# Mutations in an antibody Fv directed at TonB from Runella zeae

The binder covered a largely helical surface of the energy transducer TonB from Runella zeae, along with neighbouring strands and loops. That surface mixed charged side chains with exposed leucines.

Target sequence, possibly a single domain of the protein: MNSSFSKLFFLGLFVAYFGTIMRCLSQTEMVFLRVETPPQFVGGQDSLTVYLKNNLRYPTQAYQAKITGKVMVRFVVGSNGEISKSEIISGIGYGCDEEALRVVTLFPKWVPGRQSGKNVAVQQILPIEFALD

Starting heavy-chain and light-chain variable domains: VH: DVQLQESGPSLVKPSQTLSLTCSVTGDSLSGEYSSWIRKFPGNRLEYMGYVFHTGSTNYNPSLKSRISITRDTSKNQYYLDLNSVTTEDTATYYCANGLFRYWGQGTLVTVSA VL: DIVLTQSPATLSVTPGNSVSLSCRASQSVRTNLHWYQQKSHESPRLLIKAATTRLSGIPSRFSGSGSGTDFTLSINSVETEDFGMYFCQQLSPPSYTFGGGTKLEIK

The predicted pose of the binder on its target:
Amino acid sequence: MNSSFSKLFFLGLFVAYFGTIMRCLSQTEMVFLRVETPPQFVGGQDSLTVYLKNNLRYPTQAYQAKITGKVMVRFVVGSNGEISKSEIISGIGYGCDEEALRVVTLFPKWVPGRQSGKNVAVQQILPIEFALD
Amino acid sequence: DVQLQESGPSLVKPSQTLSLTCSVTGDSLSGEYSSWIRKFPGNRLEYMGYVFHTGSTNYNPSLKSRISITRDTSKNQYYLDLNSVTTEDTATYYCANGLFRYWGQGTLVTVSA
Amino acid sequence: DIVLTQSPATLSVTPGNSVSLSCRASQSVRTNLHWYQQKSHESPRLLIKAATTRLSGIPSRFSGSGSGTDFTLSINSVETEDFGMYFCQQLSPPSYTFGGGTKLEIK
């Protein structure tokens, strides 16, 4: 009799454990590094350039020290276009890194990348330029 | 998933320094704003400041240099020190990352004689 | 400093009806504005980032609109779980100011 009871009890525990694992897996989105169709700022590169010009603020300390250069920001464009997981890869300091990350974190939704006919999450690396004149 | 947990004393006497720790799991402090926010009785939220992964800081001007936010990347922790507290500093203190995307549960700190 | 004014301070609504919550900035914040929900004894929950972007896991009945100085959070067909405080926050340094909040309560 312990065999039948043990099997029923074990099966119940296995089902509960499996259900928990499936819930966790369904919350995780696979992120692609390269895709057939890359994600895009709405309106394309020209719109992105205008957006950055209008929203990027030159930090006072960088402006006074005449610091220029590119801050390299990594982020994920989700399958729904949401921007997440923003991170500085390479910075130039003087407050520029914070400002670049703030602007990227606050991006509107992008057009998602596509792979095999589906919207997918894609990692992006975007240079954010700080230039005088 | 990113998880944040505040820890520290729940009672601090006036004129002392309030010191809190935020422990972060599920992500690193690299490339991050490590922020502190507080909620006063009466439901008013106040941004306090952040420390960035480079060690640079941004503080709410309202805190007049009595605030210090520091970090220890090796422990994946960051810290709030608020000097010279008064009863007006009684609040629930939150840590938050991802430019306020992810929040800790909050810890109530009472400043009382 | 940028001041955010939320109105009304309290909004009473019968579940099933739709509501709009207002946030006005004293100067333009472009689209750099977050909306939060905070229920009793919970931490703030980010609903809408950057004025219009609803986060994953947030019900579609929530939407954000506006830019510049005038912003709206809309809740279509309010559910009983939606009652609580709602805050806006502007995302410009150095102050990253929060609004005073709107309490959404059952009528």

Residues were numbered sequentially along each chain, not by an antibody convention. All structures and binding outcomes here came from computational prediction, not measurement.

At the start, the heavy chain lay over the helical target residues D97, E98, L101 and R102, while the light chain reached N54, N55 and the edge formed by N80, E82, I83 and K109. The chains met at target R102, T105 and L106. Each candidate was made from, and compared with, the best design so far, called the parent sequence.

## Heavy-chain G31->S + light-chain L55->A

Heavy-chain G31 grazed target S86, E87 and L101, and light-chain L55 grazed target E82. Predicted affinity declined sharply from the parent sequence, which was retained. No reliable complex emerged, and such faint original contacts did not explain the loss.

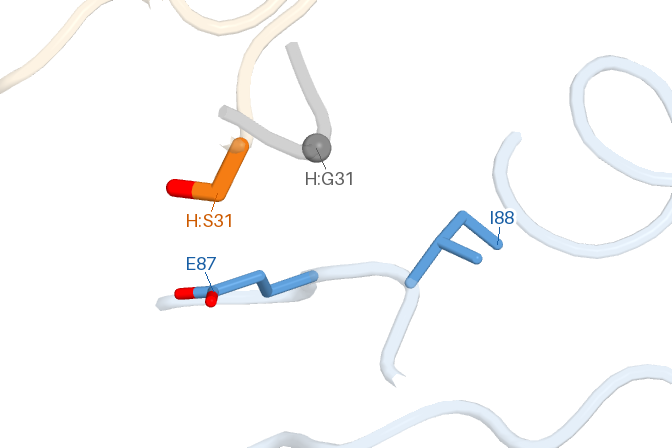
Heavy-chain G31->S near target E87 and I88, with the old side chain gray, the new one orange and target residues blue. Each close-up shows one of several predicted models, with close polar atoms joined by dashes; only those that persist from model to model count as bonds in the text.

## Light-chain Y96->V

Light-chain Y96, in CDR-L3, rested against target R102. The mutation greatly weakened predicted binding and was dropped. The model could not place the binder reliably. Valine probably lacked the reach and broad aromatic face that suit an arginine neighbour.

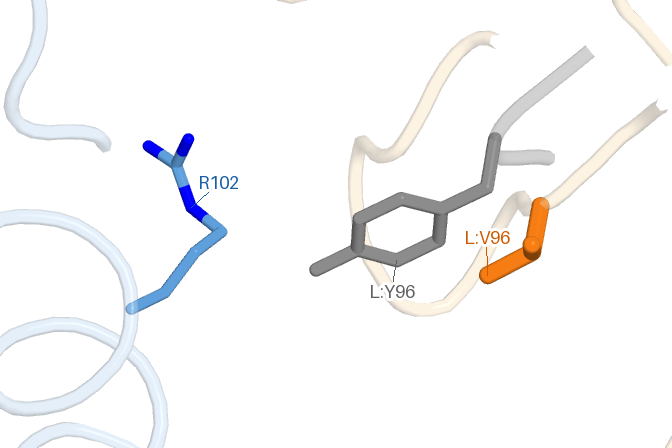
Light-chain Y96->V beside target R102.

## Heavy-chain F52->R + G98->S + light-chain T53->G

Heavy-chain F52 covered target D97, E98 and L101, heavy-chain G98 skimmed target T105, and light-chain T53 met target K109. With these mutations, the complex was predicted to form far less readily, and the parent sequence stood. No dependable pose remained. Losing the F52 ring was a plausible but unisolated cause, even though arginine might seem suited to the acidic neighbours.

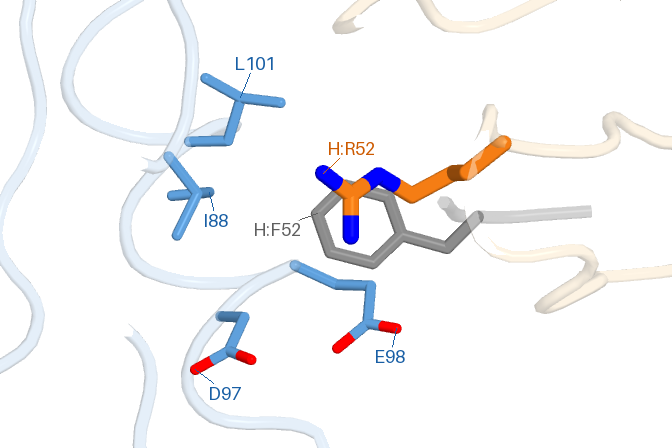
Heavy-chain F52->R with target I88, D97, E98 and L101.

## Light-chain T53->I + S92->N

Light-chain T53 leaned on target K109, while light-chain S92 only brushed target R57 and R102. The candidate behaved in the model as roughly equivalent to the parent sequence and was not adopted. I53 reached target P108 as well as K109, and N92 hydrogen-bonded to R102, but the added contacts brought no evident benefit.

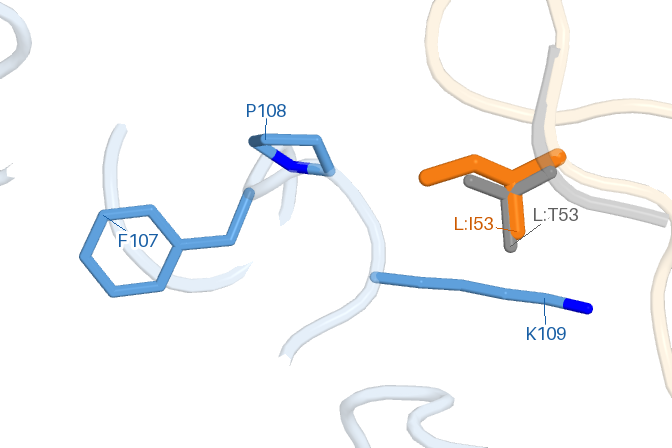
Light-chain T53->I near target F107, P108 and K109.

## Heavy-chain Y50->K + light-chain T53->F

Heavy-chain Y50 lay against target E98, and light-chain T53 against target K109. Computed affinity fell steeply, leaving the parent sequence in place. The binder had no well-defined position. A flexible lysine may have replaced the Y50 ring poorly despite its complementary charge, or phenylalanine may have been too bulky at light-chain 53.

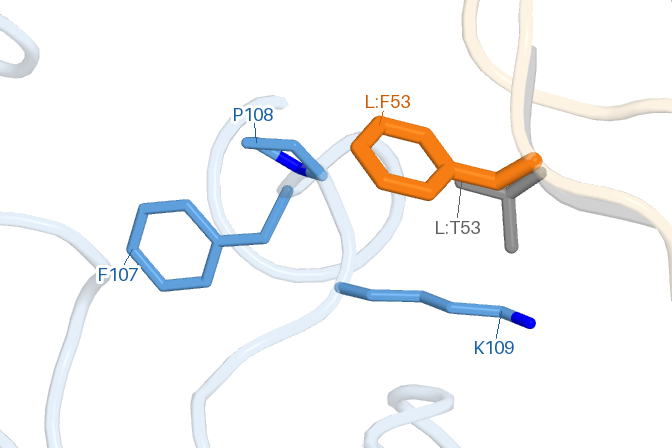
Light-chain T53->F near target F107, P108 and K109.

## Heavy-chain Y33->F

Heavy-chain Y33, in CDR-H1, sat against target E98, L101 and R102 and hydrogen-bonded to the backbone of E98 and R102. The mutation strengthened predicted binding, and this candidate became the parent sequence.

F33 kept the same neighbours without the hydrogen bonds. Light-chain K49 also lost its bond to the target T105 backbone, and light-chain S56 its bonds to target N80 and E82. The ring thus appeared to matter more than the hydroxyl, which may have been costly to bury against a helix whose backbone was already hydrogen-bonded.

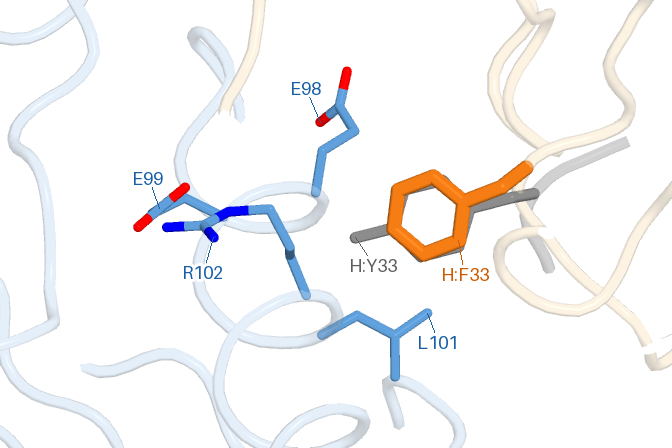
Heavy-chain Y33->F with target E98, E99, L101 and R102.

## Heavy-chain N58->D + light-chain R30->K + S92->N

Heavy-chain N58 had no persistent target contact. Light-chain R30 touched target N54 and bonded to its backbone, and light-chain S92 brushed target R57 and R102. The mutated complex was expected to form much less readily, and the candidate was discarded. It yielded no trustworthy pose. S92->N had been tolerated earlier, which pointed tentatively to the other mutations or to the combination.

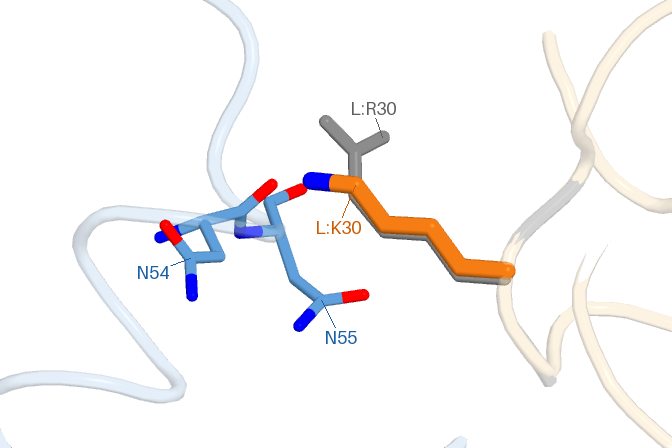
Light-chain R30->K beside target N54 and N55.

## Heavy-chain F33->V + F52->L

These heavy-chain rings shared target E98 and L101, with F33 also meeting R102 and F52 meeting D97. The candidate was modelled as a severely compromised binder and was rejected. No convincing complex formed. Smaller aliphatic side chains probably covered the helix less well, although their separate effects were unknown.

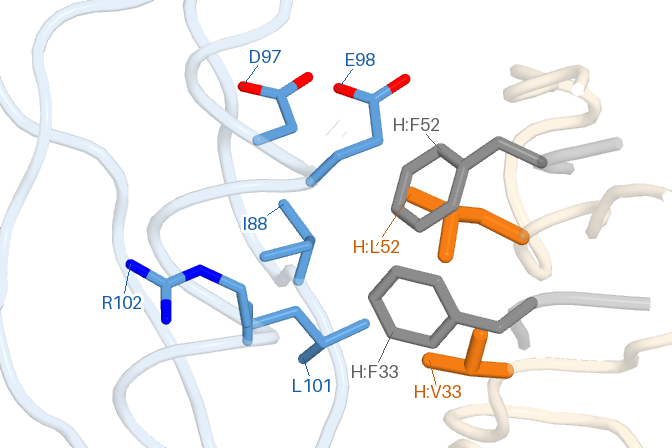
Heavy-chain F33->V and F52->L with target I88, D97, E98, L101 and R102.

## Heavy-chain F33->Y + light-chain T31->I

Heavy-chain F33 contacted target E98, L101 and R102, and light-chain T31 lay at the margin of target Y51. Predicted affinity dropped far below that of the parent sequence, which was kept. Y33 recovered its backbone hydrogen bonds, and I31 settled against Y51. The result agreed with a preference for phenylalanine at heavy-chain 33, though I31 may have added to the loss.

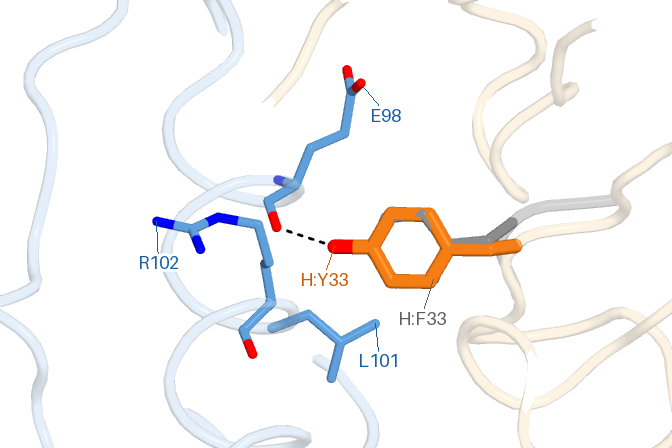
Heavy-chain F33->Y with target E98, L101 and R102.

## Light-chain S92->V

Light-chain S92 made only glancing contact with target R57 and R102. The mutation left predicted binding essentially as it was and was not carried forward. V92 rested against R57, and the light-chain K49 and S56 hydrogen bonds lost earlier reappeared. Neither those bonds nor nonpolar contact with the arginine seemed to add much.

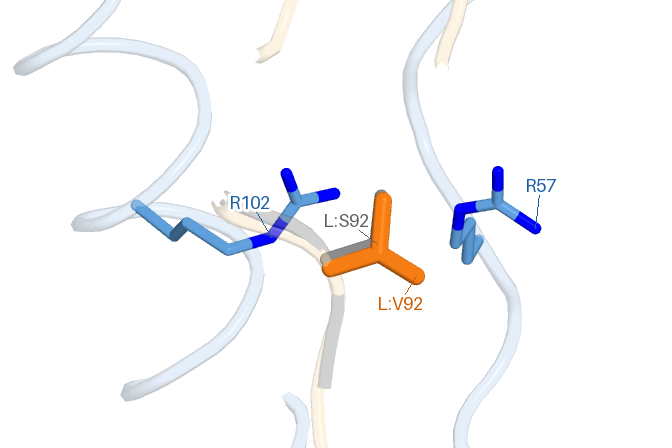
Light-chain S92->V near target R57 and R102.

## Light-chain R30->K + S92->D

Light-chain R30 engaged target N54, including its backbone, while light-chain S92 sat loosely by target R57 and R102. With both mutations, the complex was predicted to form more readily, and the candidate became the parent sequence.

D92 formed salt bridges with both arginines. K30 lay against target N54 and N55, without the backbone bond and close to the like charge of R57. The peripheral light-chain K49 and S56 bonds returned again. Charge pairing by D92 was the likeliest source of the gain, although neither mutation was tested alone.

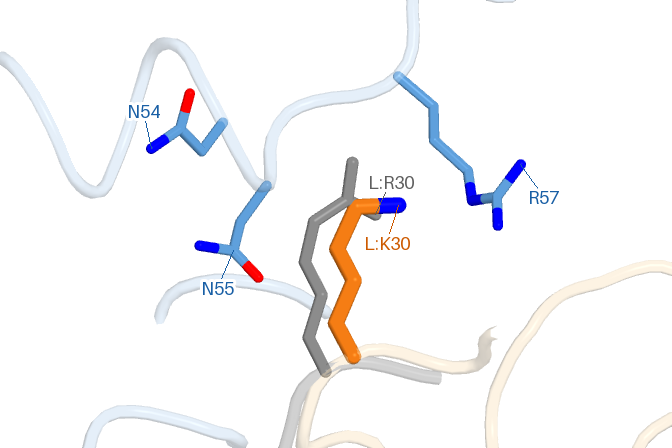
Light-chain R30->K with target N54, N55 and R57.

## Light-chain T53->V

Light-chain T53, in CDR-L2, touched target K109. The candidate behaved as a predicted equal of the parent sequence, so threonine stayed. V53 added contact with target P108, as isoleucine had, suggesting that this edge accepted branched side chains without rewarding greater hydrophobicity.

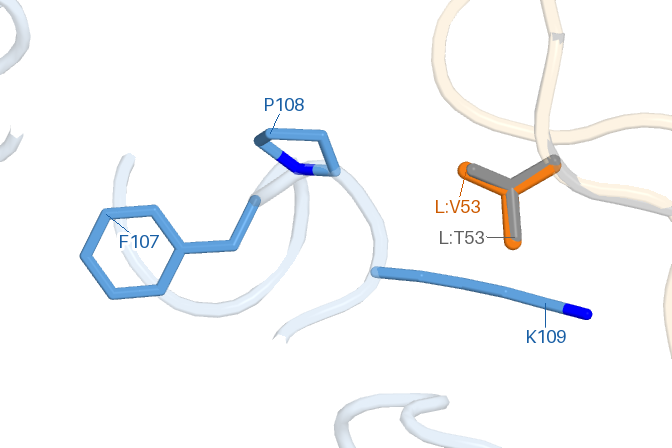
Light-chain T53->V near target F107, P108 and K109.

## Light-chain A50->D + D92->W

Light-chain A50 rested on target L106, and light-chain D92 paired with target R57 and R102. Modelled affinity declined markedly, and both mutations were dropped. D50 now hydrogen-bonded to target Y94 and W92 met target I92, indicating a displaced binder. Placing a charge against leucine and removing the salt bridges could each have undermined the original pose.

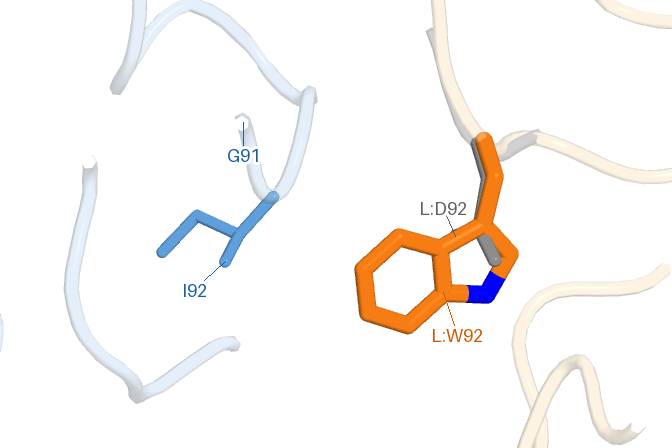
Light-chain D92->W with target G91 and I92.

## Heavy-chain L99->Y + light-chain N32->F + L55->Y

Heavy-chain L99, in CDR-H3, contacted target R102, T105 and L106. Light-chain N32 also met L106, and light-chain L55 grazed target E82. The mutations substantially weakened predicted binding, and the parent sequence was unchanged.

Y99 kept the leucine's partners, F32 spread across target N55, R102 and L106, and Y55 remained marginal. Light-chain A50 lost L106, while light-chain K49 exchanged its bond to the target I83 backbone for one to F107. The larger rings may have crowded the region around L106.

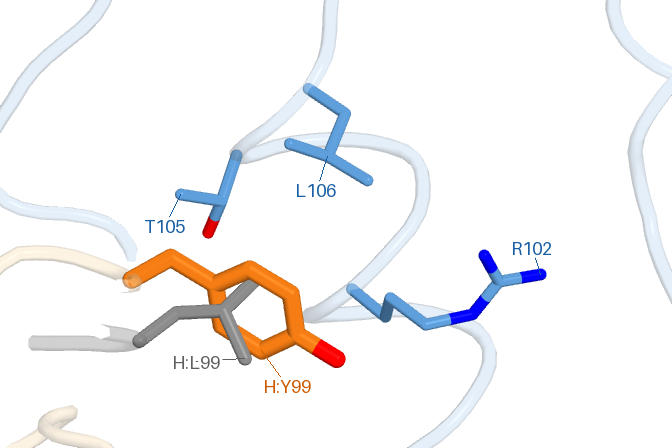
Heavy-chain L99->Y with target R102, T105 and L106.

## Heavy-chain E32->G + S34->H + light-chain N32->H

Neither heavy-chain residue had a lasting target contact, whereas light-chain N32 touched target L106. The complex was predicted to form more readily with these mutations, and the candidate became the parent sequence.

Light-chain H32 kept L106, lay against target N55 and hydrogen-bonded to N55 and R102. Its compact polar ring plausibly suited this mixed surface. Heavy-chain G32 only skimmed target L101 and H34 made no stable contact, but either could have helped by reshaping the loop around F33.

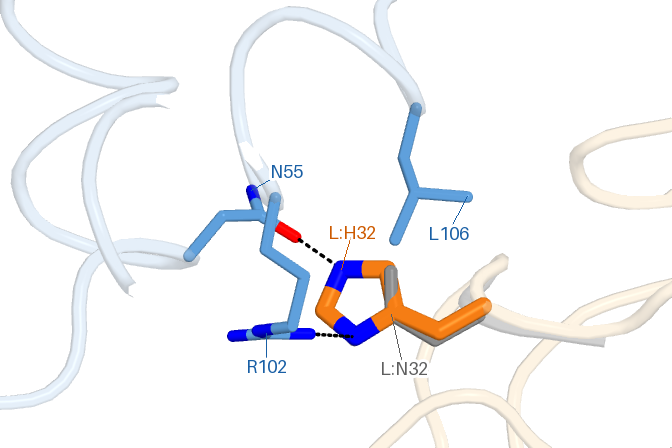
Light-chain N32->H with target N55, R102 and L106.

## Heavy-chain L29->I + G31->R

Neither heavy-chain residue contacted the target consistently in the parent sequence. The candidate was computed to be an essentially equivalent binder and was not adopted. I29 stayed clear of the target, R31 formed a salt bridge with target E87, and heavy-chain Y50 lost contact with target E98. A salt bridge at the rim may have been too exposed to help.

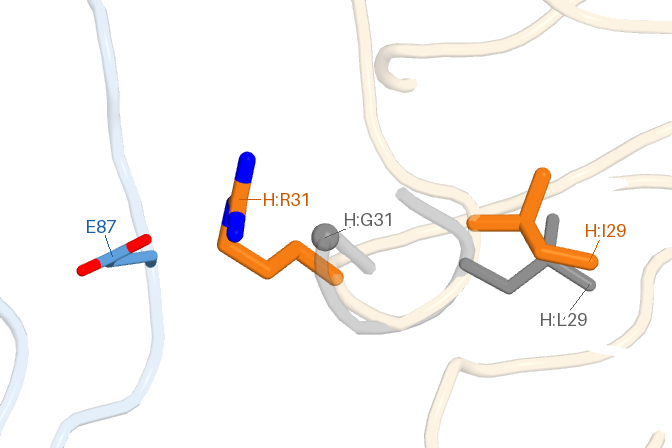
Heavy-chain G31->R and L29->I, shown with target E87.

## Light-chain P93->E

Light-chain P93 lay against target R102. Predicted affinity showed no real departure from the parent sequence, and proline was retained. E93 only brushed target R57, while light-chain D92 gained a backbone hydrogen bond to R57 and lost its salt bridge with R102. Light-chain Y96 also lost contact with R102. The contacts did not explain why these losses were tolerated.

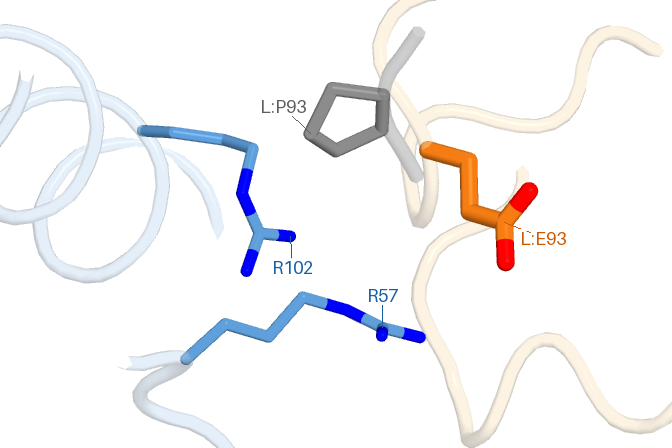
Light-chain P93->E near target R57 and R102.

## The resulting design

The best design carried heavy-chain E32->G + Y33->F + S34->H and light-chain R30->K + N32->H + S92->D. It was predicted to bind far better than the starting antibody, with a confidently modelled interface.

Final sequence: VH: DVQLQESGPSLVKPSQTLSLTCSVTGDSLSGGFHSWIRKFPGNRLEYMGYVFHTGSTNYNPSLKSRISITRDTSKNQYYLDLNSVTTEDTATYYCANGLFRYWGQGTLVTVSA VL: DIVLTQSPATLSVTPGNSVSLSCRASQSVKTHLHWYQQKSHESPRLLIKAATTRLSGIPSRFSGSGSGTDFTLSINSVETEDFGMYFCQQLDPPSYTFGGGTKLEIK

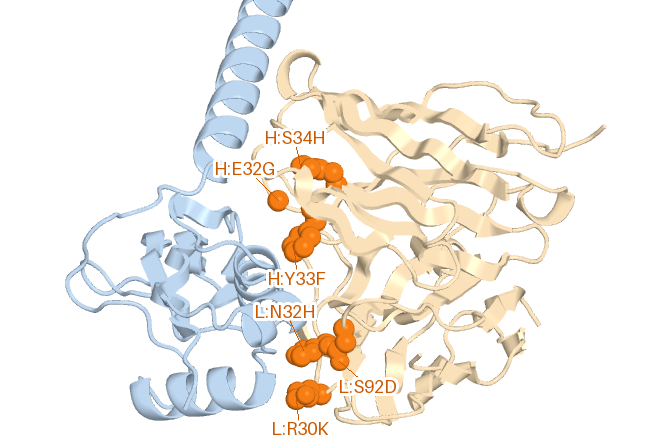
The final complex, with the target pale blue, the binder pale orange and side chains differing from the start as orange spheres.

## What the predictions favored against this target

The interface centred on the target helix from D97 to L106. Over E98 and L101, the predictions favored aromatic rings at heavy-chain 33, 50 and 52, with phenylalanine preferred to tyrosine at 33. Around target R102, they favored an aromatic side chain at light-chain 96 and, within combined mutations, aspartate at light-chain 92 and histidine at light-chain 32. Target L106 appeared best matched by modest nonpolar residues such as heavy-chain L99 and light-chain A50 and L91.

Candidates that replaced the central rings with smaller or positively charged side chains, or put charge or large rings beside L106, were predicted to bind much worse, though most carried several mutations. Extra contacts with the target's rim at E87 or P108 brought no predicted gain. Overall, the predictions favored close coverage of the helix and polar partners for R102 over simply adding hydrogen bonds.